# Side-chain changes in a nanobody designed against gp18

## The starting design

The starting design is a nanobody modelled with all three of its complementarity-determining regions (CDRs) against DNA replication protein gp18 from Enterobacteriaceae. All structures and binding effects described here are computed, and none has been measured.

Target sequence: MRNLTPRQKGTNPRARQTNPRSTVPAFDRERFKETWNCKAKRLGMPTIRSITTSTENGIKRLWSSYLKQCKELGKEPRDIDSILNGYIEHGYQPTQWALGGNPEGKVYGIDTALTQKKIDEILGAGS

Starting nanobody sequence: QVQLVESGGGLVQAGDSLRVSCAGSGFNFQYKSFGWFRQAPGKEREFVASISTEGDTNYADSVRGRFTISRDNAESMMYLQMNSLKPEDTAVYYCAAALVFLSEYTDPDDYDYWGQGTQVTVSS

Co-folded model of the target and the binder:
Amino acid sequence: MRNLTPRQKGTNPRARQTNPRSTVPAFDRERFKETWNCKAKRLGMPTIRSITTSTENGIKRLWSSYLKQCKELGKEPRDIDSILNGYIEHGYQPTQWALGGNPEGKVYGIDTALTQKKIDEILGAGS
Amino acid sequence: QVQLVESGGGLVQAGDSLRVSCAGSGFNFQYKSFGWFRQAPGKEREFVASISTEGDTNYADSVRGRFTISRDNAESMMYLQMNSLKPEDTAVYYCAAALVFLSEYTDPDDYDYWGQGTQVTVSS
């Protein structure tokens, strides 16, 4: 019901509740989870059962960083599924620290791969 | 500023070998996939070889078995070893780098950064 909360008053609160502040296009969430989990099993990293709010924020960071580079290069963006899955499958290379070479022996997961610092390192805009 | 600079081109005889090089700067070399393309006068730029971040290679059929692409991430260098050169290999050779991670890198539009090219001429 689209008229839940358009500019017209009070008739459509559902539109407001479904108004995410995301600039991220819709993407295949099951494929994304599968791409991470396949790599995670291969490398001994934690798998995920769902895309949490923290991971959603990481995806937004990645997409925004990619769009910034597209604008700088004057190129049209590729589809979001290619970008997200390519980054996970081929871009992210966990460090020894992230794989348990730290004092606690902790193996870090998908949210470490999606930090702004790691995204900047991998997408290579360099400063 | 991202830069790709080719070197090592020249004039050689058919049957000779030649290695061309591509130096990259202004980005983290290990996180880019690279390709070599070539363009002969009056022809479209054509795919020669590609190498992924993980070292997987792909070659055009016309060069498979004769050319070898490689990378040295520590030195930020990519190479194309060209053996058994033929006059039809005469072209300007360009290195290129892709911003994104794809399964295949054979289309020039897959690449975001280009070098200026180095001339390779193979005489009979």

Residues are numbered sequentially along each chain, not by an antibody scheme. In CDR1, Tyr31 lies against the target's Gln93, Glu121 and Ile122, while Thr53 and Glu54 of CDR2 hydrogen-bond to target His90. CDR3 lays Leu99, Val100 and Phe101 across a helical surface that includes target Tyr66, Ile83 and Tyr87. Further along the loop, Asp110 and Asp112 form salt bridges with target Arg78 and Lys75, respectively.

Each design is made from, and compared with, the best one so far, called the reference. Initially this is the starting design.

## L102I and D110G

In CDR3, Leu102 rests on target Arg78, and Asp110 pairs with its charge. Changing them to isoleucine and glycine is predicted to be deleterious, so the reference stands. Neither new residue keeps a steady contact with gp18. Losing both side-chain interactions with Arg78 is a plausible cause, although their shares cannot be separated.

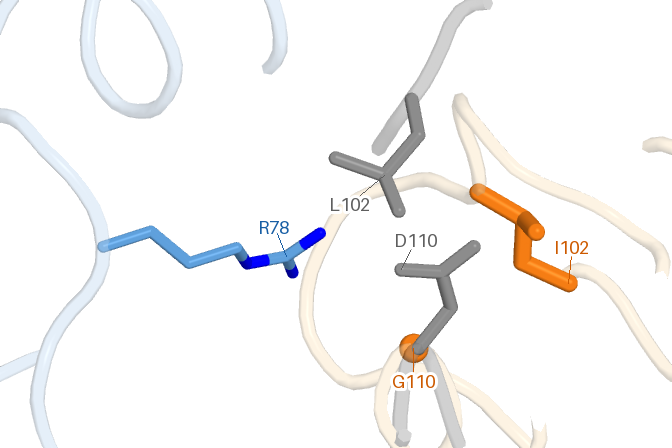
L102I and D110G beside target Arg78, with old side chains in gray, new ones in orange and target residues in blue. Throughout, dashed lines are the polar contacts of just the one model drawn; only those that persist from model to model count as bonds in the text.

## V100P

Binder Val100, which lies against target Tyr66 and Ile83, becomes proline. The change is predicted to boost binding, and this design becomes the reference. Pro100 sits on target Gly91, while binder Phe101 takes over Ile83 and Leu99 trades target Gln69 for Leu123. In CDR1, Gln30 gains a backbone hydrogen bond to target Gln93, though Tyr31 and Lys32 lose hydrogen bonds. Proline restricts the backbone and may hold CDR3 in a better-fitting shape.

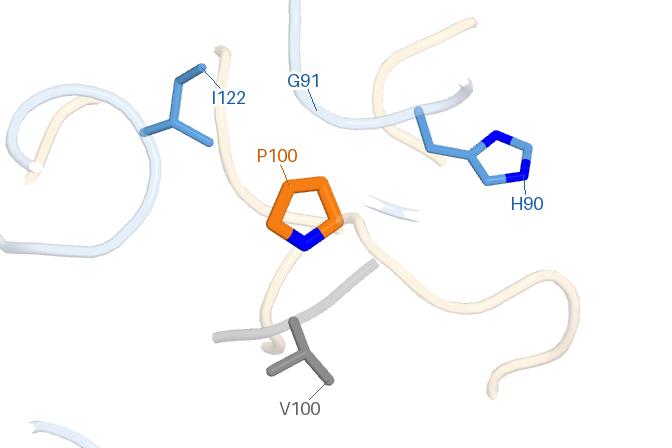
V100P near target His90, Gly91 and Ile122, with the old binder laid onto the new pose.

## T53Q and P100S

Binder Thr53 hydrogen-bonds to the backbone of target His90, and Pro100 covers target Gly91. Glutamine and serine in their places are predicted to diminish binding, and neither is kept. Gln53 only grazes His90, and Ser100 has no stable partner. The cost could come from the lost hydrogen bond, a more flexible loop, or both.

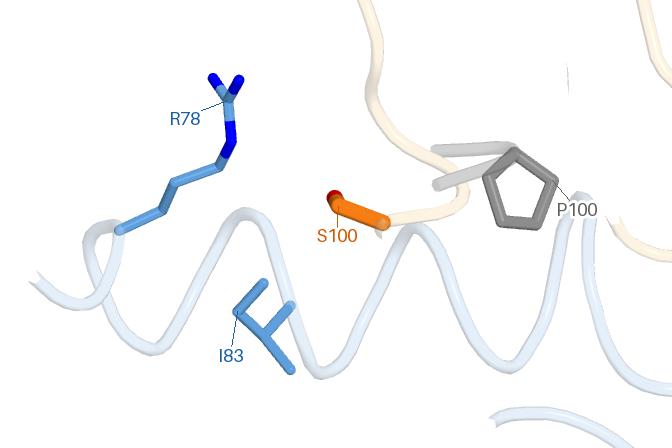
P100S near target Arg78 and Ile83, with the old binder superposed on the new pose.

## P100H and D112Q

Histidine replaces binder Pro100 over target Gly91, and glutamine replaces Asp112, which touches target Leu73 and pairs with Lys75. The combination is predicted to be deleterious and is dropped. The nanobody shifts, with His100 hydrogen-bonding to target Tyr66 and leaning on Arg78. Gln112 retains only Leu73. The new contacts apparently fail to offset the loss of proline, the salt bridge and some neighboring hydrophobic packing.

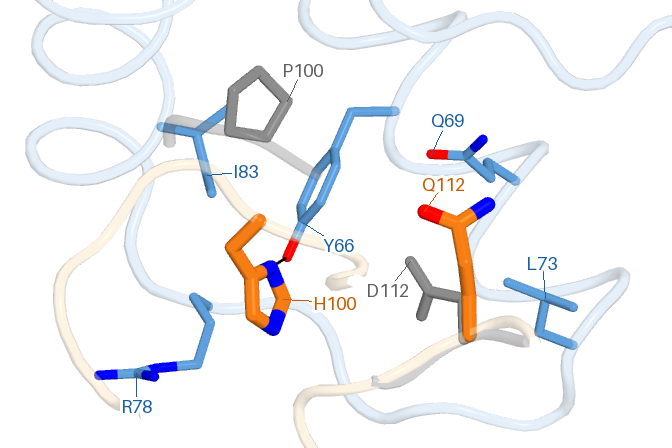
P100H and D112Q among target Tyr66, Gln69, Leu73, Arg78 and Ile83, with the old binder laid onto the new pose.

## D112N

Binder Asp112, the partner of target Lys75, now changes alone to its uncharged counterpart, asparagine. The effect is predicted to be neutral, and the reference keeps aspartate. Asn112 stays on target Leu73 but loses Lys75. The salt bridge therefore seems dispensable, although a regained hydrogen bond from binder Lys32 to the backbone of target Ile122 may compensate.

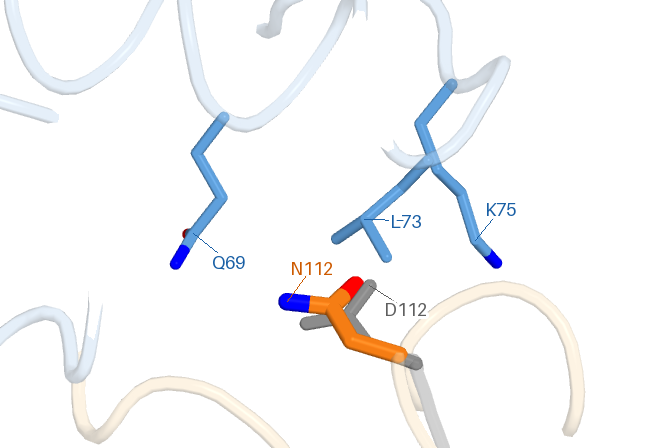
D112N beside target Gln69, Leu73 and Lys75.

## N28I and D107E

Binder Asn28, which only brushes target Glu121, becomes isoleucine, and Asp107, which has no steady contact, becomes glutamate. Together they are predicted to be beneficial, and both enter the reference. Ile28 packs against Glu121, binder Gln30 adds a hydrogen bond to target Gln93, and Glu107 remains unengaged. The contacts suggest that isoleucine helps by covering the carbon portion of Glu121, but neither change is tested alone.

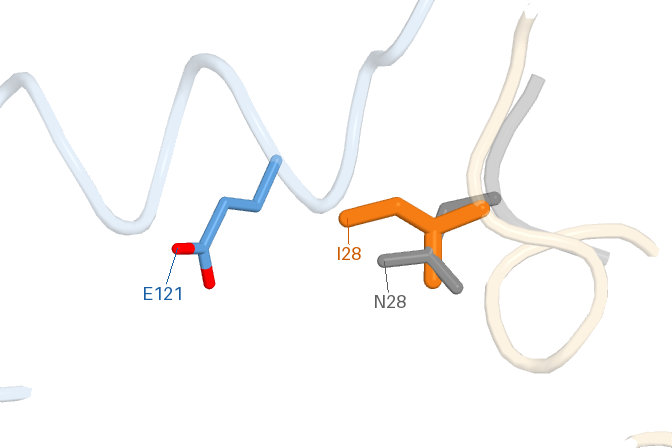
N28I next to target Glu121.

## Y31W

Binder Tyr31, nestled against target Gln93, Glu121 and Ile122, is enlarged to tryptophan. This is predicted to diminish binding sharply, and tyrosine stays. Trp31 keeps the same partners and even hydrogen-bonds to Glu121, but binder Gln30 loses its bonds to Gln93, and Thr53 its bond to target His90. The larger ring probably disturbs the fit of its neighbors.

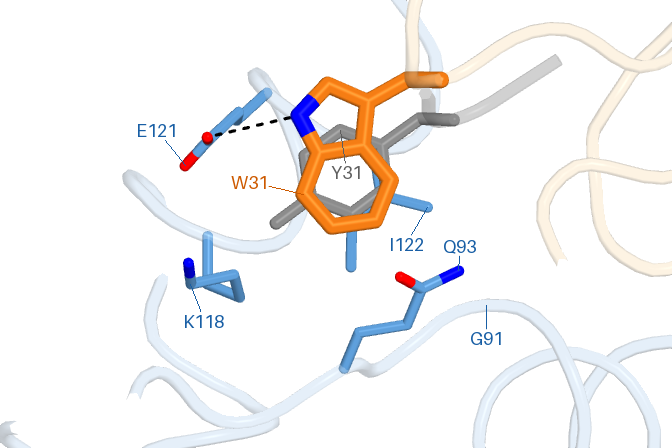
Y31W among target Gly91, Gln93, Lys118, Glu121 and Ile122.

## P108E

Pro108 of CDR3, which has no lasting contact with gp18, changes to glutamate. The prediction is neutral, leaving the reference as it is. Glu108 finds no partner either, consistent with a position outside the interface.

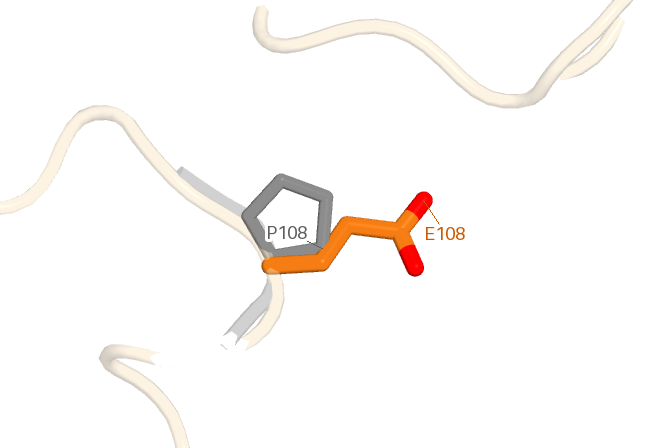
P108E, with no target residue close enough to be drawn.

## Y31R

Arginine replaces the binder's Tyr31 at the patch formed by target Gln93, Glu121 and Ile122. The change is predicted to be strongly deleterious and is discarded. Arg31 forms a salt bridge with Glu121 but also approaches the positive charge of target Lys118. Binder Ile28 loses its packing and Gln30 its hydrogen bonds. Repulsion and a disrupted CDR1 seem to outweigh the new ion pair.

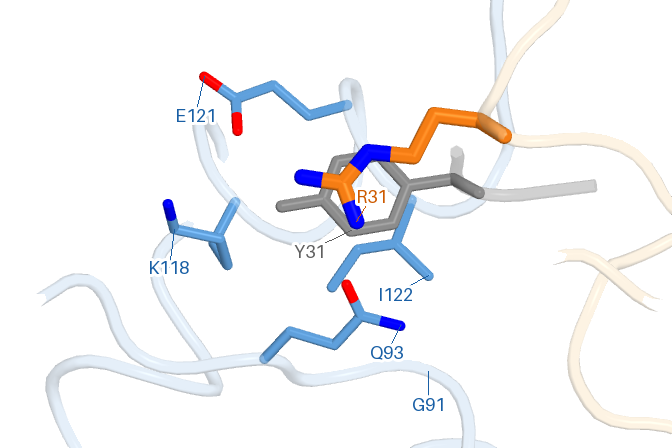
Y31R with target Gln93, Lys118, Glu121 and Ile122.

## K32H

Binder Lys32, which in the current reference hydrogen-bonds to the backbone of target Leu123, becomes histidine. Predicted binding is essentially unchanged, and lysine is retained. His32 merely skims target Ile122, while CDR3 contacts rearrange and binder Tyr113 gains a hydrogen bond to target Gln69. The lysine's bond appears replaceable.

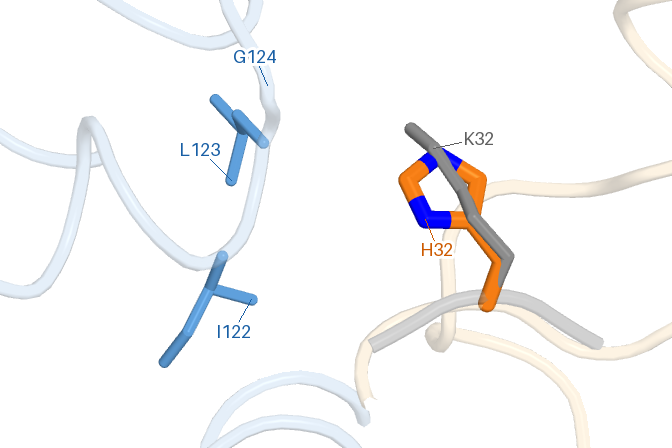
K32H near target Ile122, Leu123 and Gly124.

## L102D

Binder Leu102, lying along target Arg78, is exchanged for aspartate. This is predicted to be neutral and is not carried forward. Asp102 forms a salt bridge with the same arginine. Charge pairing may be worth about as much as the packing it replaces, given the cost of stripping water from charged groups.

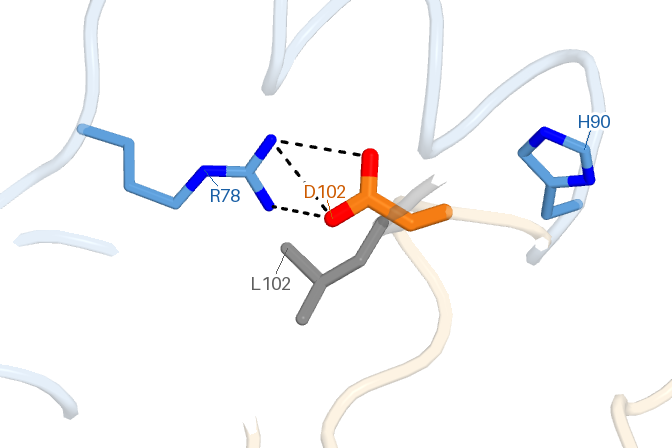
L102D with target Arg78 and His90.

## Y31K and Y113M

Lysine replaces binder Tyr31 beside target Gln93, Glu121 and Ile122, and methionine replaces binder Tyr113 on target Leu73. The pair is predicted to diminish binding greatly, and the reference holds. The nanobody cannot be placed reliably, so no contacts are available to explain the result. Harm from losing Tyr31 would fit the earlier designs, but Y113M may contribute.

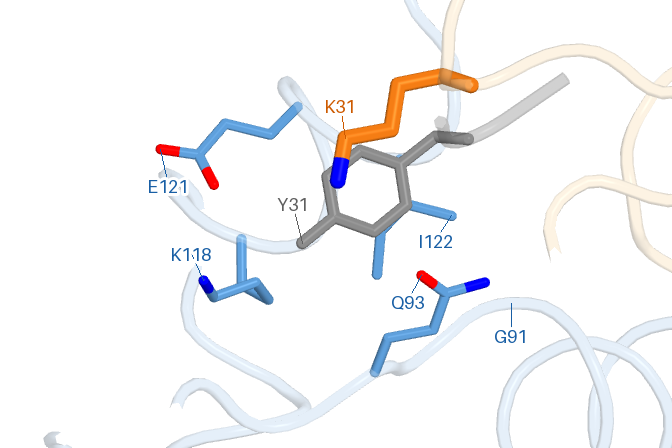
Y31K with target Gly91, Gln93, Lys118, Glu121 and Ile122.

## D109E

Binder Asp109, whose backbone hydrogen-bonds to target Lys75, is lengthened to glutamate. A neutral effect is predicted, so aspartate remains. Glu109 makes the same bond, presumably because a main-chain contact depends little on side-chain length.

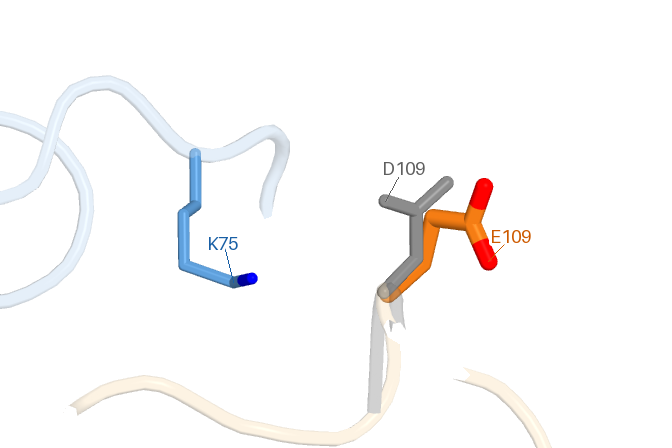
D109E beside target Lys75.

## K32I and T53D

Binder Lys32 and Thr53 hydrogen-bond to the target backbone at Leu123 and His90, respectively. Changing them to isoleucine and aspartate is predicted to be highly deleterious, and both changes are dropped. Ile32 has no steady partner, Asp53 bonds to target Gln93 instead, and binder Glu54 also loses its bond to His90. Since position 32 tolerates histidine, the loss of CDR2's bonds to His90 is the likelier cause, though an effect of isoleucine is not excluded.

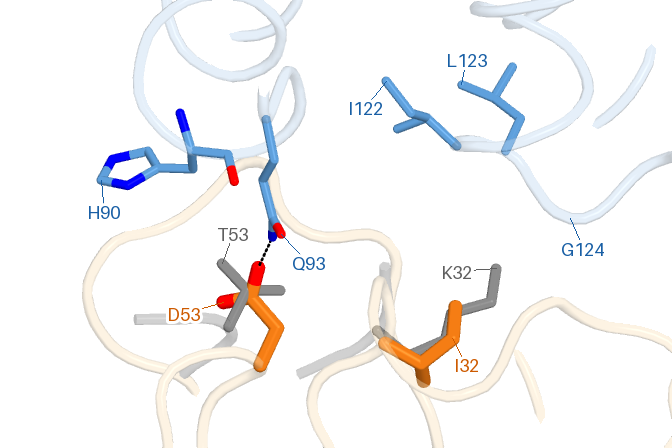
K32I and T53D among target His90, Gln93, Ile122, Leu123 and Gly124.

## I28L

Binder Ile28, resting on target Glu121, becomes its isomer leucine. The exchange is predicted to be neutral, and isoleucine stays. Leu28 covers the same residue, suggesting that the branching of this aliphatic side chain matters little.

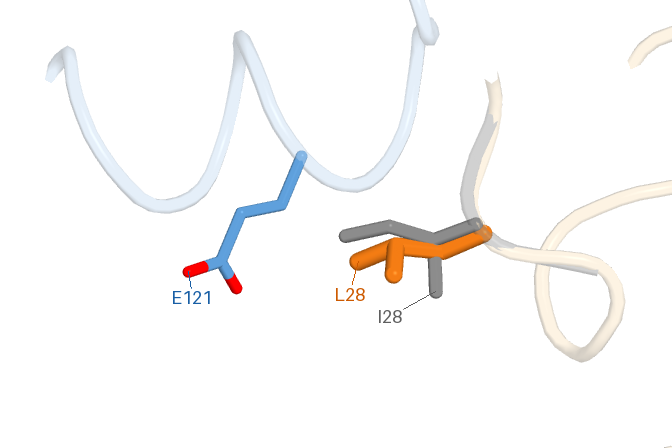
I28L next to target Glu121.

## F27W and Y113Q

Binder Phe27, in marginal contact with target Gly124, becomes tryptophan, while Tyr113, on target Leu73, becomes glutamine. Predicted binding falls steeply, and neither change is adopted. The pose shifts, with Trp27 taking target Glu121 from binder Ile28, Gln30 losing its bonds to target Gln93, and Gln113 making no stable contact. Crowding in CDR1, the lost packing on Leu73, or both could be responsible.

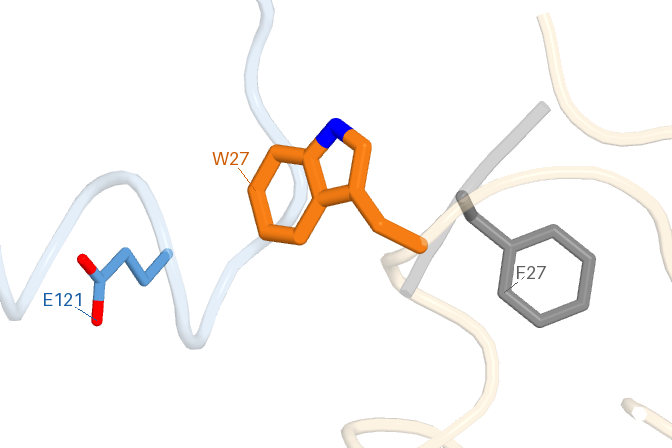
F27W near target Glu121, with the old binder superposed on the new pose.

## K32L

Leucine replaces binder Lys32, the hydrogen-bond donor to the backbone of target Leu123. The change is predicted to be neutral, and the reference is unaltered. Leu32 makes no steady contact, while binder Tyr31 gains a hydrogen bond to target Glu121. This tolerance strengthens the suspicion that T53D is the more damaging partner of the K32I and T53D pair.

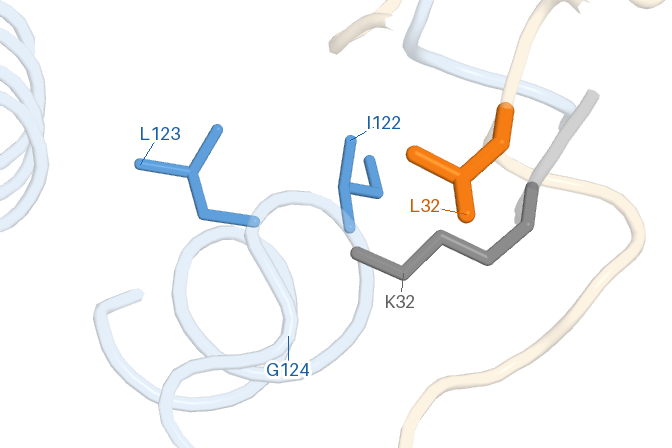
K32L near target Ile122, Leu123 and Gly124.

## Y111F

Binder Tyr111, which bonds to target Lys75 through its backbone, loses its hydroxyl to become phenylalanine. This is predicted to boost binding, making the design the new reference. Phe111 keeps the same bond, so its own contacts do not explain the gain. CDR3 may settle differently, since Leu99 now meets target Gln69, Pro100 meets Ile122 and Phe101 meets Tyr66, at the expense of some earlier contacts.

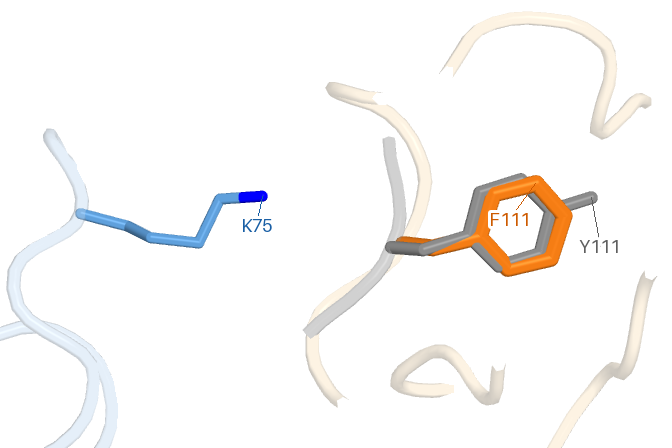
Y111F beside target Lys75.

## The resulting design

The best design overall carries N28I, V100P, D107E and Y111F. It is predicted to bind far better than the starting design, and its interface is modelled with confidence.

Final nanobody sequence: QVQLVESGGGLVQAGDSLRVSCAGSGFIFQYKSFGWFRQAPGKEREFVASISTEGDTNYADSVRGRFTISRDNAESMMYLQMNSLKPEDTAVYYCAAALPFLSEYTEPDDFDYWGQGTQVTVSS

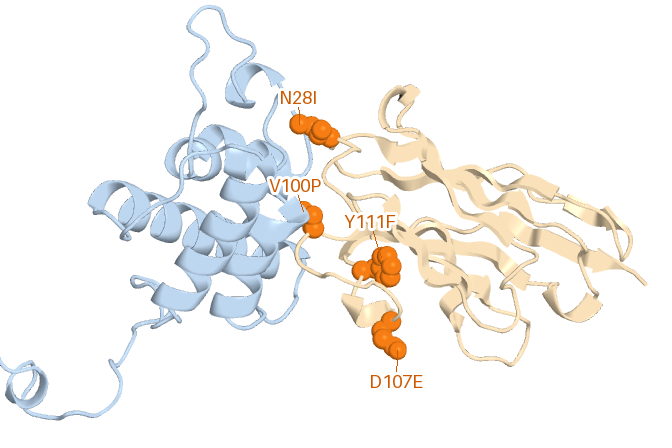
The final complex, with gp18 in pale blue, the nanobody in pale orange and the side chains that differ from the start as orange spheres.

## What gp18 wants from a binder

The predictions favor a hydrophobic CDR3 core of Leu99, Pro100 and Phe101 spread over target Tyr66, Ile83, Tyr87, Gly91, Ile122 and Leu123. Proline outperforms valine at its center, and further along the loop phenylalanine outperforms tyrosine at position 111.

In CDR1, they favor Tyr31 against target Gln93, Glu121 and Ile122, supported by the hydrogen bonds of binder Gln30 and probably by isoleucine or leucine at position 28. They also favor keeping binder Thr53 and Glu54 on target His90, Asp110 on target Arg78, and Tyr113 on target Leu73, although that evidence comes from paired changes.

Binder positions 32, 108, 109 and 112 tolerate the single changes tried, and position 102 can meet Arg78 with either leucine or aspartate. The features to avoid are a larger ring or a positive charge at position 31 and, less certainly, extra bulk at position 27 or a longer or acidic side chain at position 53. On this surface, a new hydrogen bond or salt bridge is not expected to help if it costs the neighboring residues their fit.